# Side-chain swaps in a minibinder against TraO

A loop tryptophan, with two phenylalanines nearby, marked one end of the binding site on TraO, a conjugative transposon protein from Prolixibacteraceae. From there the site ran across a largely hydrophobic set of strands to a helix, and the binder covering it was a helical minibinder of 75 residues.

Target sequence: MKKTVFILILLITAFSNARSQEGCTYLLLKAGPVYESAWTGTVGVDLNTKYHNSAELSFSYYKADQKSYDNLLVGMFYKPVLARSRNTTFKFRLGSHIGTDNSDFILAALGGIEFLQSLAPGFDLIISNTSGYYFWARNHWRVSAEFGFRISL

Starting binder: DREGIKATFEFMMFIFETIMDEFIDMAKDQGEEDPEVKKMLKLLKEVKKEGLELIEELKKKFLKILEKKEKKKNN

Computed backbone of the complex, before any changes:
Amino acid sequence: MKKTVFILILLITAFSNARSQEGCTYLLLKAGPVYESAWTGTVGVDLNTKYHNSAELSFSYYKADQKSYDNLLVGMFYKPVLARSRNTTFKFRLGSHIGTDNSDFILAALGGIEFLQSLAPGFDLIISNTSGYYFWARNHWRVSAEFGFRISL
Amino acid sequence: DREGIKATFEFMMFIFETIMDEFIDMAKDQGEEDPEVKKMLKLLKEVKKEGLELIEELKKKFLKILEKKEKKKNN
């Protein structure tokens, strides 16, 4: 098994075994539009760190609406908290995508914002914006809005 | 192009290091003398080291691919 896969598995395992408090791990599912005329869907894990910051490791699918063009993307994001009330958390998203469009490798530098609304213990509604620059993709600038949820594991 | 790609990989390394350092600090806060915490710290430091090496390897490979494309374009 590749060194990369072992590192990712070890990271997820280490924090899944830590504590259900600060080290809480969430399954993440979200999807939404990408400006212009595209959609994206994302599955991954979101690991809470100190002060409700988090680290996201995710797998995303990008598809242009009217074209035979799609991307498979792996993402890593650091999400520090900007503001928090009792049930609502507002965060930055800072990170990158690496992936492919079946012809070339893709690399991206990304930023954005994220809202989390607690609906129940361990269950949060999530709204994410991810914006940035994609090298070697057909369209270089992307702005997305994704809606979904995260569930504690 | 080349400088943008280099900067993006350096950004990735910075983000990864920031994430790993935050996890390491979390583990230290649970008590460095606890045998389970010691295991976790060792694992986190190893993951940090291996991850940074991986990102550096990816950077070298992508820059090599870009170099080949630039030679083809110039010819």

All structures and binding effects here were computed, with each verdict resting on how a predicted interface was rated, and nothing was measured.

## Step 1: K69A

With K69A in helix 2, the binder's predicted hold on the target loosened. The lysine had formed a salt bridge with D104 in a target loop, and alanine had neither the charge nor the reach to replace it. That was a plausible cause, although the variant could not be placed reliably on the target. The starting design stayed the current lead.

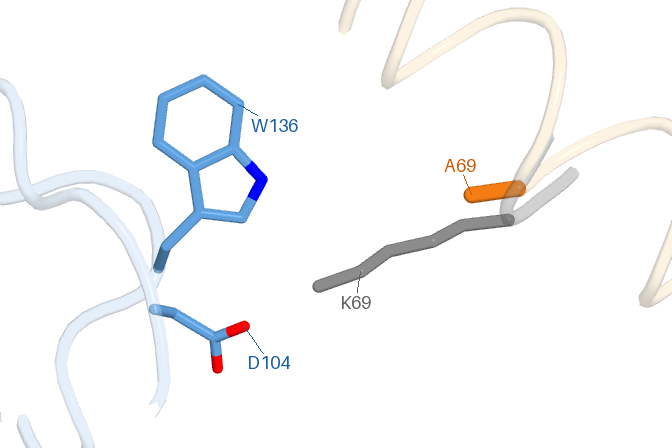
K69A beside target D104 and W136, with the old side chain in gray, the new one in orange and target residues in blue. Here and below, any dashes link polar atoms that lie close in one sampled model; the text goes by what most predictions agree on, which may be fewer bonds.

## Step 2: K69W

Carrying K69W, the binder was predicted to bind worse than the current lead. Again no dependable pose emerged. Tryptophan offered bulk but no positive charge for target D104, which suggested that size could not stand in for the salt bridge. The lysine stayed.

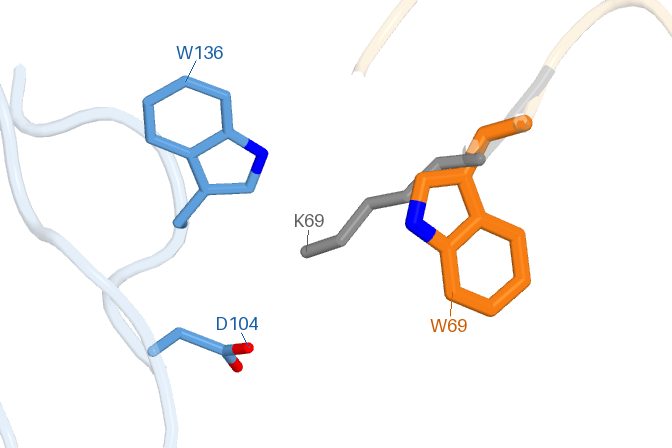
K69W with target D104 and W136.

## Step 3: E22I

Computed binding strength for E22I, in helix 1, was far lower than for the current lead. The glutamate had hydrogen-bonded to target T49, N53 and Y78 while resting against T49, K50 and Y78. An isoleucine side chain cannot accept hydrogen bonds, so it probably left this polar patch unsatisfied. The variant had no trustworthy pose and was dropped.

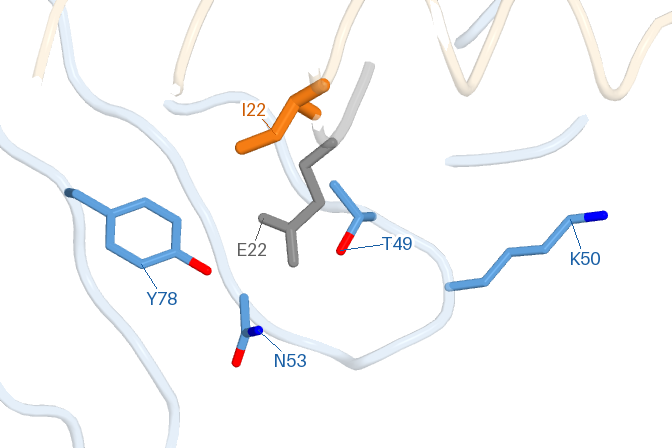
E22I among target T49, K50, N53 and Y78.

## Step 4: L66D

After L66D in helix 2, modelled binding was better than that of the current lead. Leucine had only grazed target W136, whereas aspartate settled against it. A carboxylate can pair with the ring NH of tryptophan, which may be why an acid suited this spot.

Elsewhere, binder I19, M40 and V47 picked up target M76, N17 and L10 respectively, while binder M26 lost target F15 and E22, so the benefit may not have been purely local. L66D was carried forward.

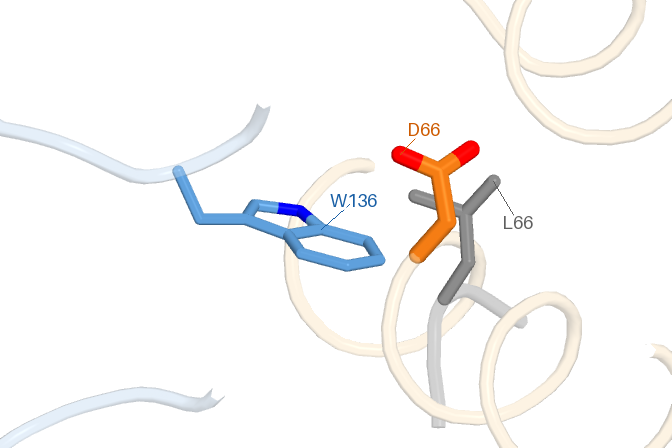
L66D next to target W136.

## Step 5: F62V

With F62V in helix 2, binding was expected to stay level with the current lead. Valine kept target F105 and W136 but no longer reached L107. Binder T8 gained target F135, while binder M12 lost target I98 and binder I65 lost target F105 and W136. A smaller hydrophobe apparently sufficed, but the swap was not kept.

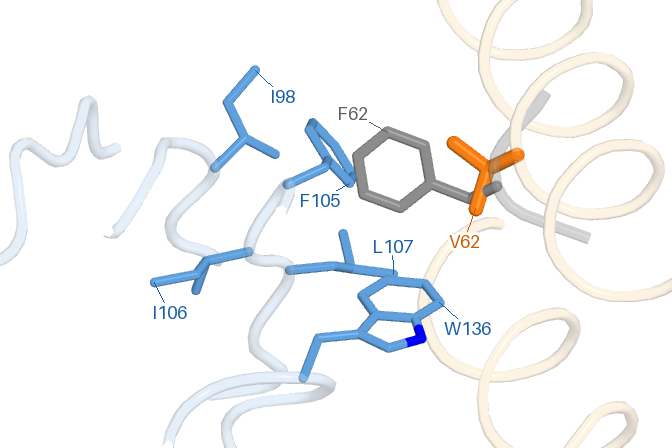
F62V with target I98, F105, I106, L107 and W136.

## Step 6: F11M

F11M in helix 1 left the predicted hold essentially unchanged. Methionine covered target L94 and G95, as phenylalanine had, and also reached A109. Its flexible chain seemed a fair substitute for the ring, although the contacts that binder I19, M40 and V47 had gained in step 4 disappeared. Phenylalanine stayed.

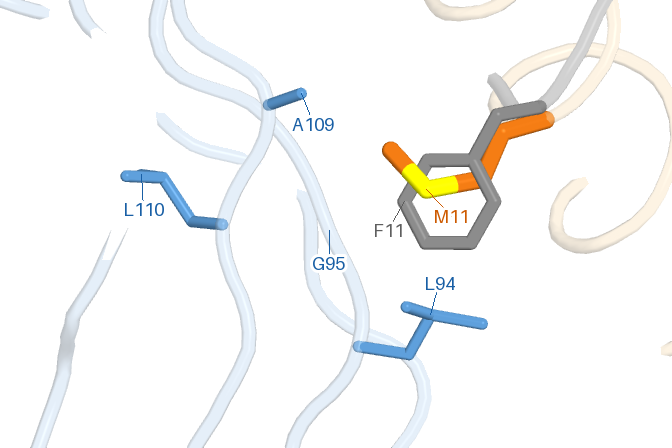
F11M over target L94, G95, A109 and L110.

## Step 7: K69L

Carrying K69L, the binder was modelled as binding worse than the current lead. Leucine still touched target W136 but gave up the salt bridge to D104. Binder I65 and D66 also came away from target W136, and binder M40 from target N17. All three uncharged replacements had fallen short, pointing to the charge as the useful feature, and K69 was retained.

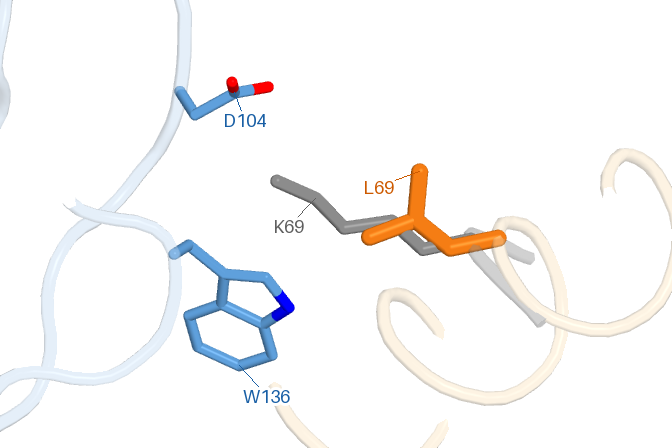
K69L near target D104 and W136.

## Step 8: T8I

Predicted affinity for T8I, in helix 1, fell far below that of the current lead. Threonine had sat against L107 and A109 on a target strand. The larger isoleucine may have crowded a close approach between helix and sheet, but without a reliable pose that remained a guess. The swap was discarded.

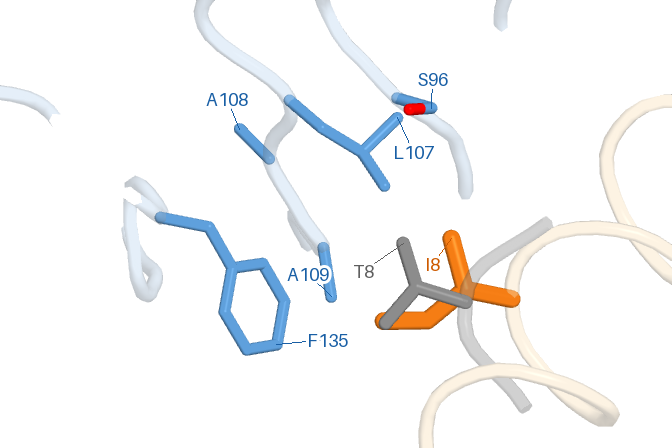
T8I with target S96, L107, A108, A109 and F135.

## Step 9: E22M

After E22M, computed binding was far worse than that of the current lead, and no convincing pose was found. Methionine roughly matched glutamate in length but could not reproduce its hydrogen bonds to target T49, N53 and Y78. As with isoleucine, the missing polar group looked responsible, and the glutamate stayed.

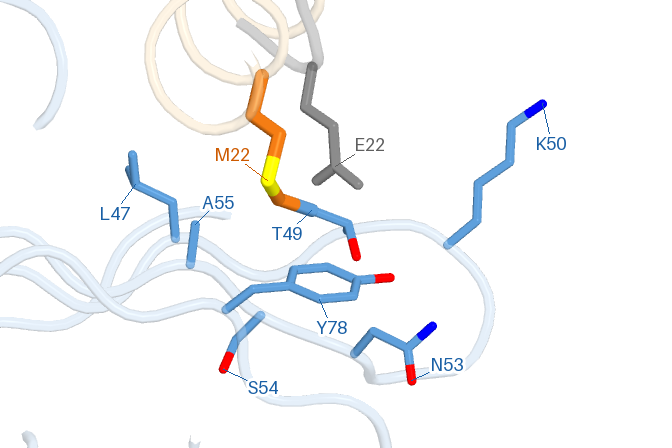
E22M amid target residues including T49, K50, N53 and Y78.

## Step 10: F11I

With F11I, binding was expected to decrease relative to the current lead. Isoleucine made no persistent target contact where phenylalanine had lain on L94 and G95. Binder F62 gained target I98, but binder I19 lost target M76 and binder E22 lost its hydrogen bond to target N53. Given that methionine was tolerated, the short, branched isoleucine probably lacked reach. It was not kept.

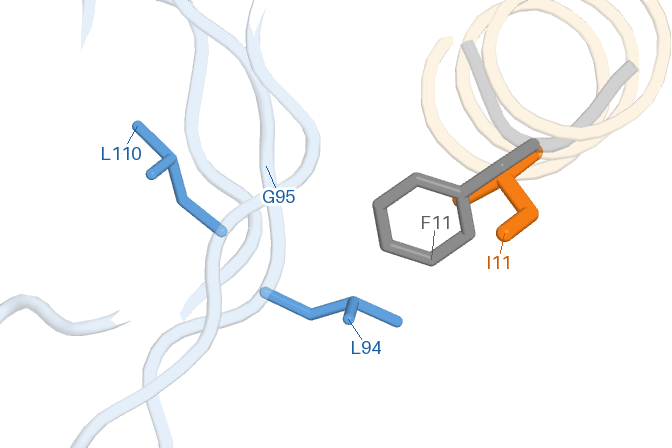
F11I beside target L94, G95 and L110.

## Step 11: L43S

L43S in helix 2 weakened the binder's predicted grip. Leucine had leaned on L10 in the target helix, and serine found no lasting partner on the target. Binder I19 and I65 also lost target M76 and W136 respectively. A small polar residue seemed a poor match for this greasy helix, and leucine remained.

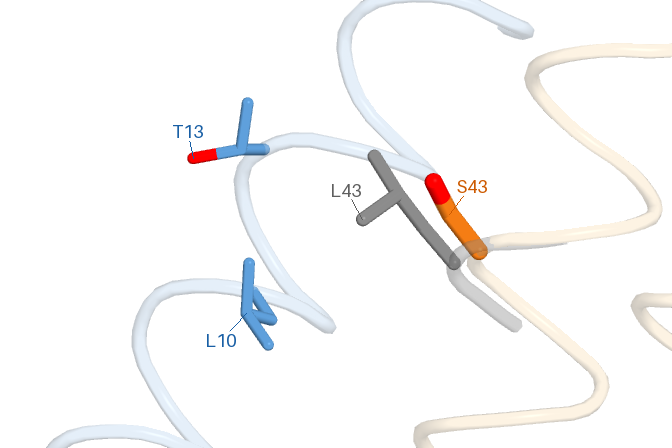
L43S with target L10 and T13.

## Step 12: V47L

Carrying V47L in helix 2, the binder was predicted to bind much like the current lead. The side chain traded target L10 and L11 for I7 and L8, while binder M40 lost target N17 and binder I65 lost target W136. One hydrophobic patch on the target helix apparently served about as well as another. Valine stayed.

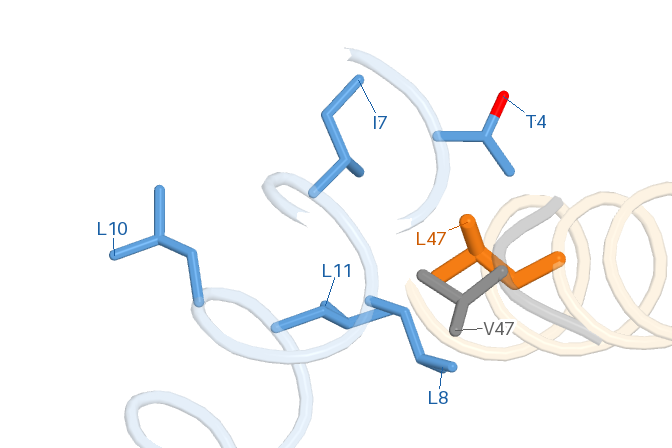
V47L along target T4, I7, L8, L10 and L11.

## Step 13: I65W

Computed binding strength for I65W, in helix 2, was higher than for the current lead. Tryptophan kept the contacts with target F105 and W136 and extended to D104, its broad ring plausibly covering more of this aromatic corner. Farther off, binder M26 and M40 gained target F15 and binder L43 gained target L11, while binder M40 lost target N17 and binder V47 lost target L10. I65W joined L66D in the current lead.

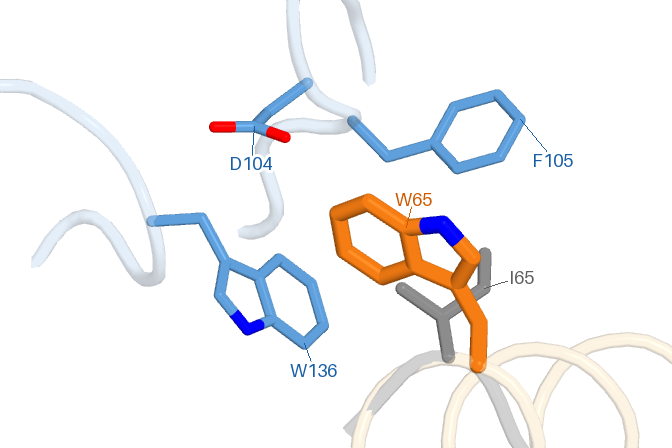
I65W with target D104, F105 and W136.

## Step 14: F11M

After F11M, now on the background containing W65, modelled binding was on par with the current lead. Methionine again added target A109 to L94 and G95. Binder I5 gained target L107, but binder I19, M40 and L43 lost target M76, F15 and L11 respectively. As in step 6, gains and losses may have cancelled, and the swap was left out.

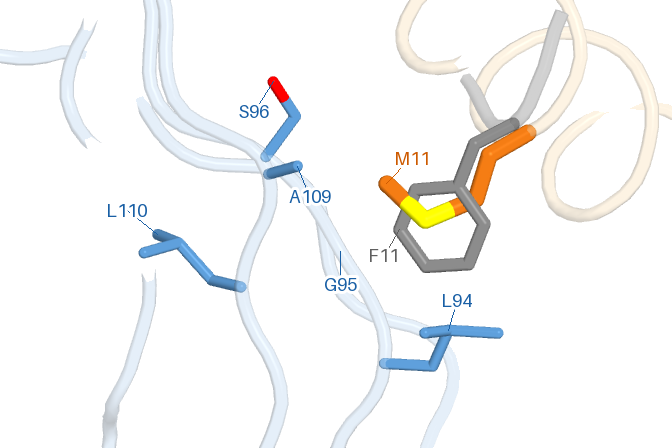
F11M with target L94, G95, S96, A109 and L110.

## Step 15: E22S

With E22S, binding was expected to drop below that of the current lead. Serine touched target T49 but made none of glutamate's hydrogen bonds. Binder I15 gained target M76, while binder M26 lost target F15 and binder E50 lost a hydrogen bond to target T4. Being small and polar, serine perhaps disturbed the patch less than isoleucine or methionine had, yet it seemed too short to span it. Glutamate was retained.

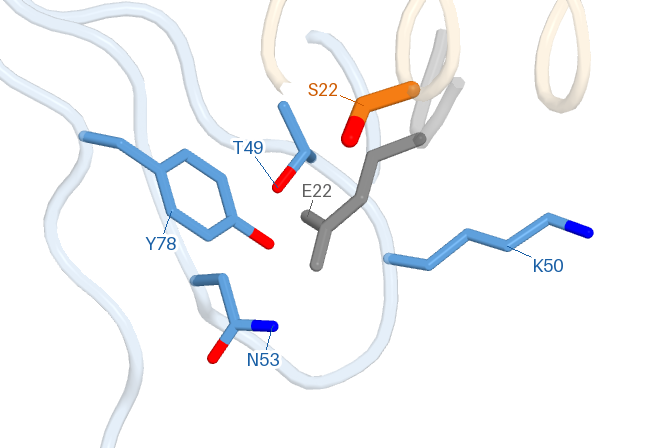
E22S among target T49, K50, N53 and Y78.

## Step 16: F11Y

With F11Y, the predicted hold tightened. Tyrosine preserved the packing against target L94 and G95, added A109, and hydrogen-bonded to the backbone of G95 and L110. Glycine's lack of a side chain probably let the ring lie close enough for its hydroxyl to reach the main chain. Methionine had also reached A109 without benefit, so the hydrogen bonds were the likelier source of the gain. The swap was kept.

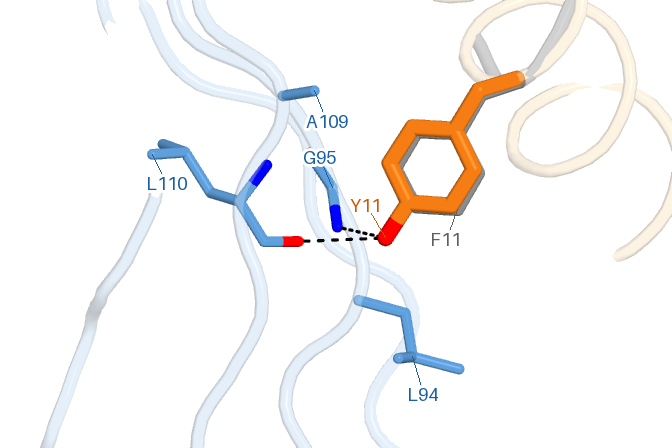
F11Y over target L94, G95, A109 and L110.

## The final design and what the predictions favored

The best design combined F11Y, I65W and L66D. It was predicted to bind far better than the start, with a confidently modelled interface in which binder D66 also hydrogen-bonded to target W136.

Final binder: DREGIKATFEYMMFIFETIMDEFIDMAKDQGEEDPEVKKMLKLLKEVKKEGLELIEELKKKFLKWDEKKEKKKNN

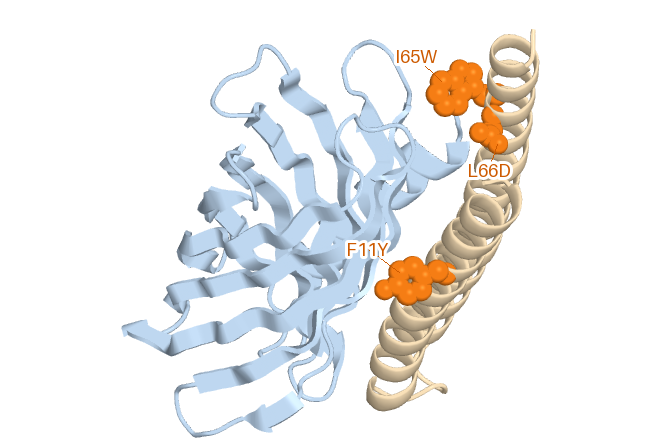
The whole final complex, with the target in pale blue, the binder in pale orange and side chains that differ from the start as orange spheres.

On helix 1, the predictions favored a mostly hydrophobic face across the target strands, with well-placed polar groups. The key ones were glutamate at 22 for target T49, N53 and Y78, and tyrosine at 11 for the target backbone, while position 8 strongly preferred threonine to isoleucine. Binder I5, F9, M12, I15, F16, I19 and F23 supplied surrounding packing but were never varied.

On helix 2, they favored tryptophan at 65 and aspartate at 66 around target W136, lysine at 69 for target D104, and leucine at 43 against the target helix. Positions 47 and 62 each tolerated another hydrophobe.

The swaps to avoid, by these predictions, were hydrophobic or short residues at binder position 22, isoleucine at 8 or 11, serine at 43, and uncharged residues at 69.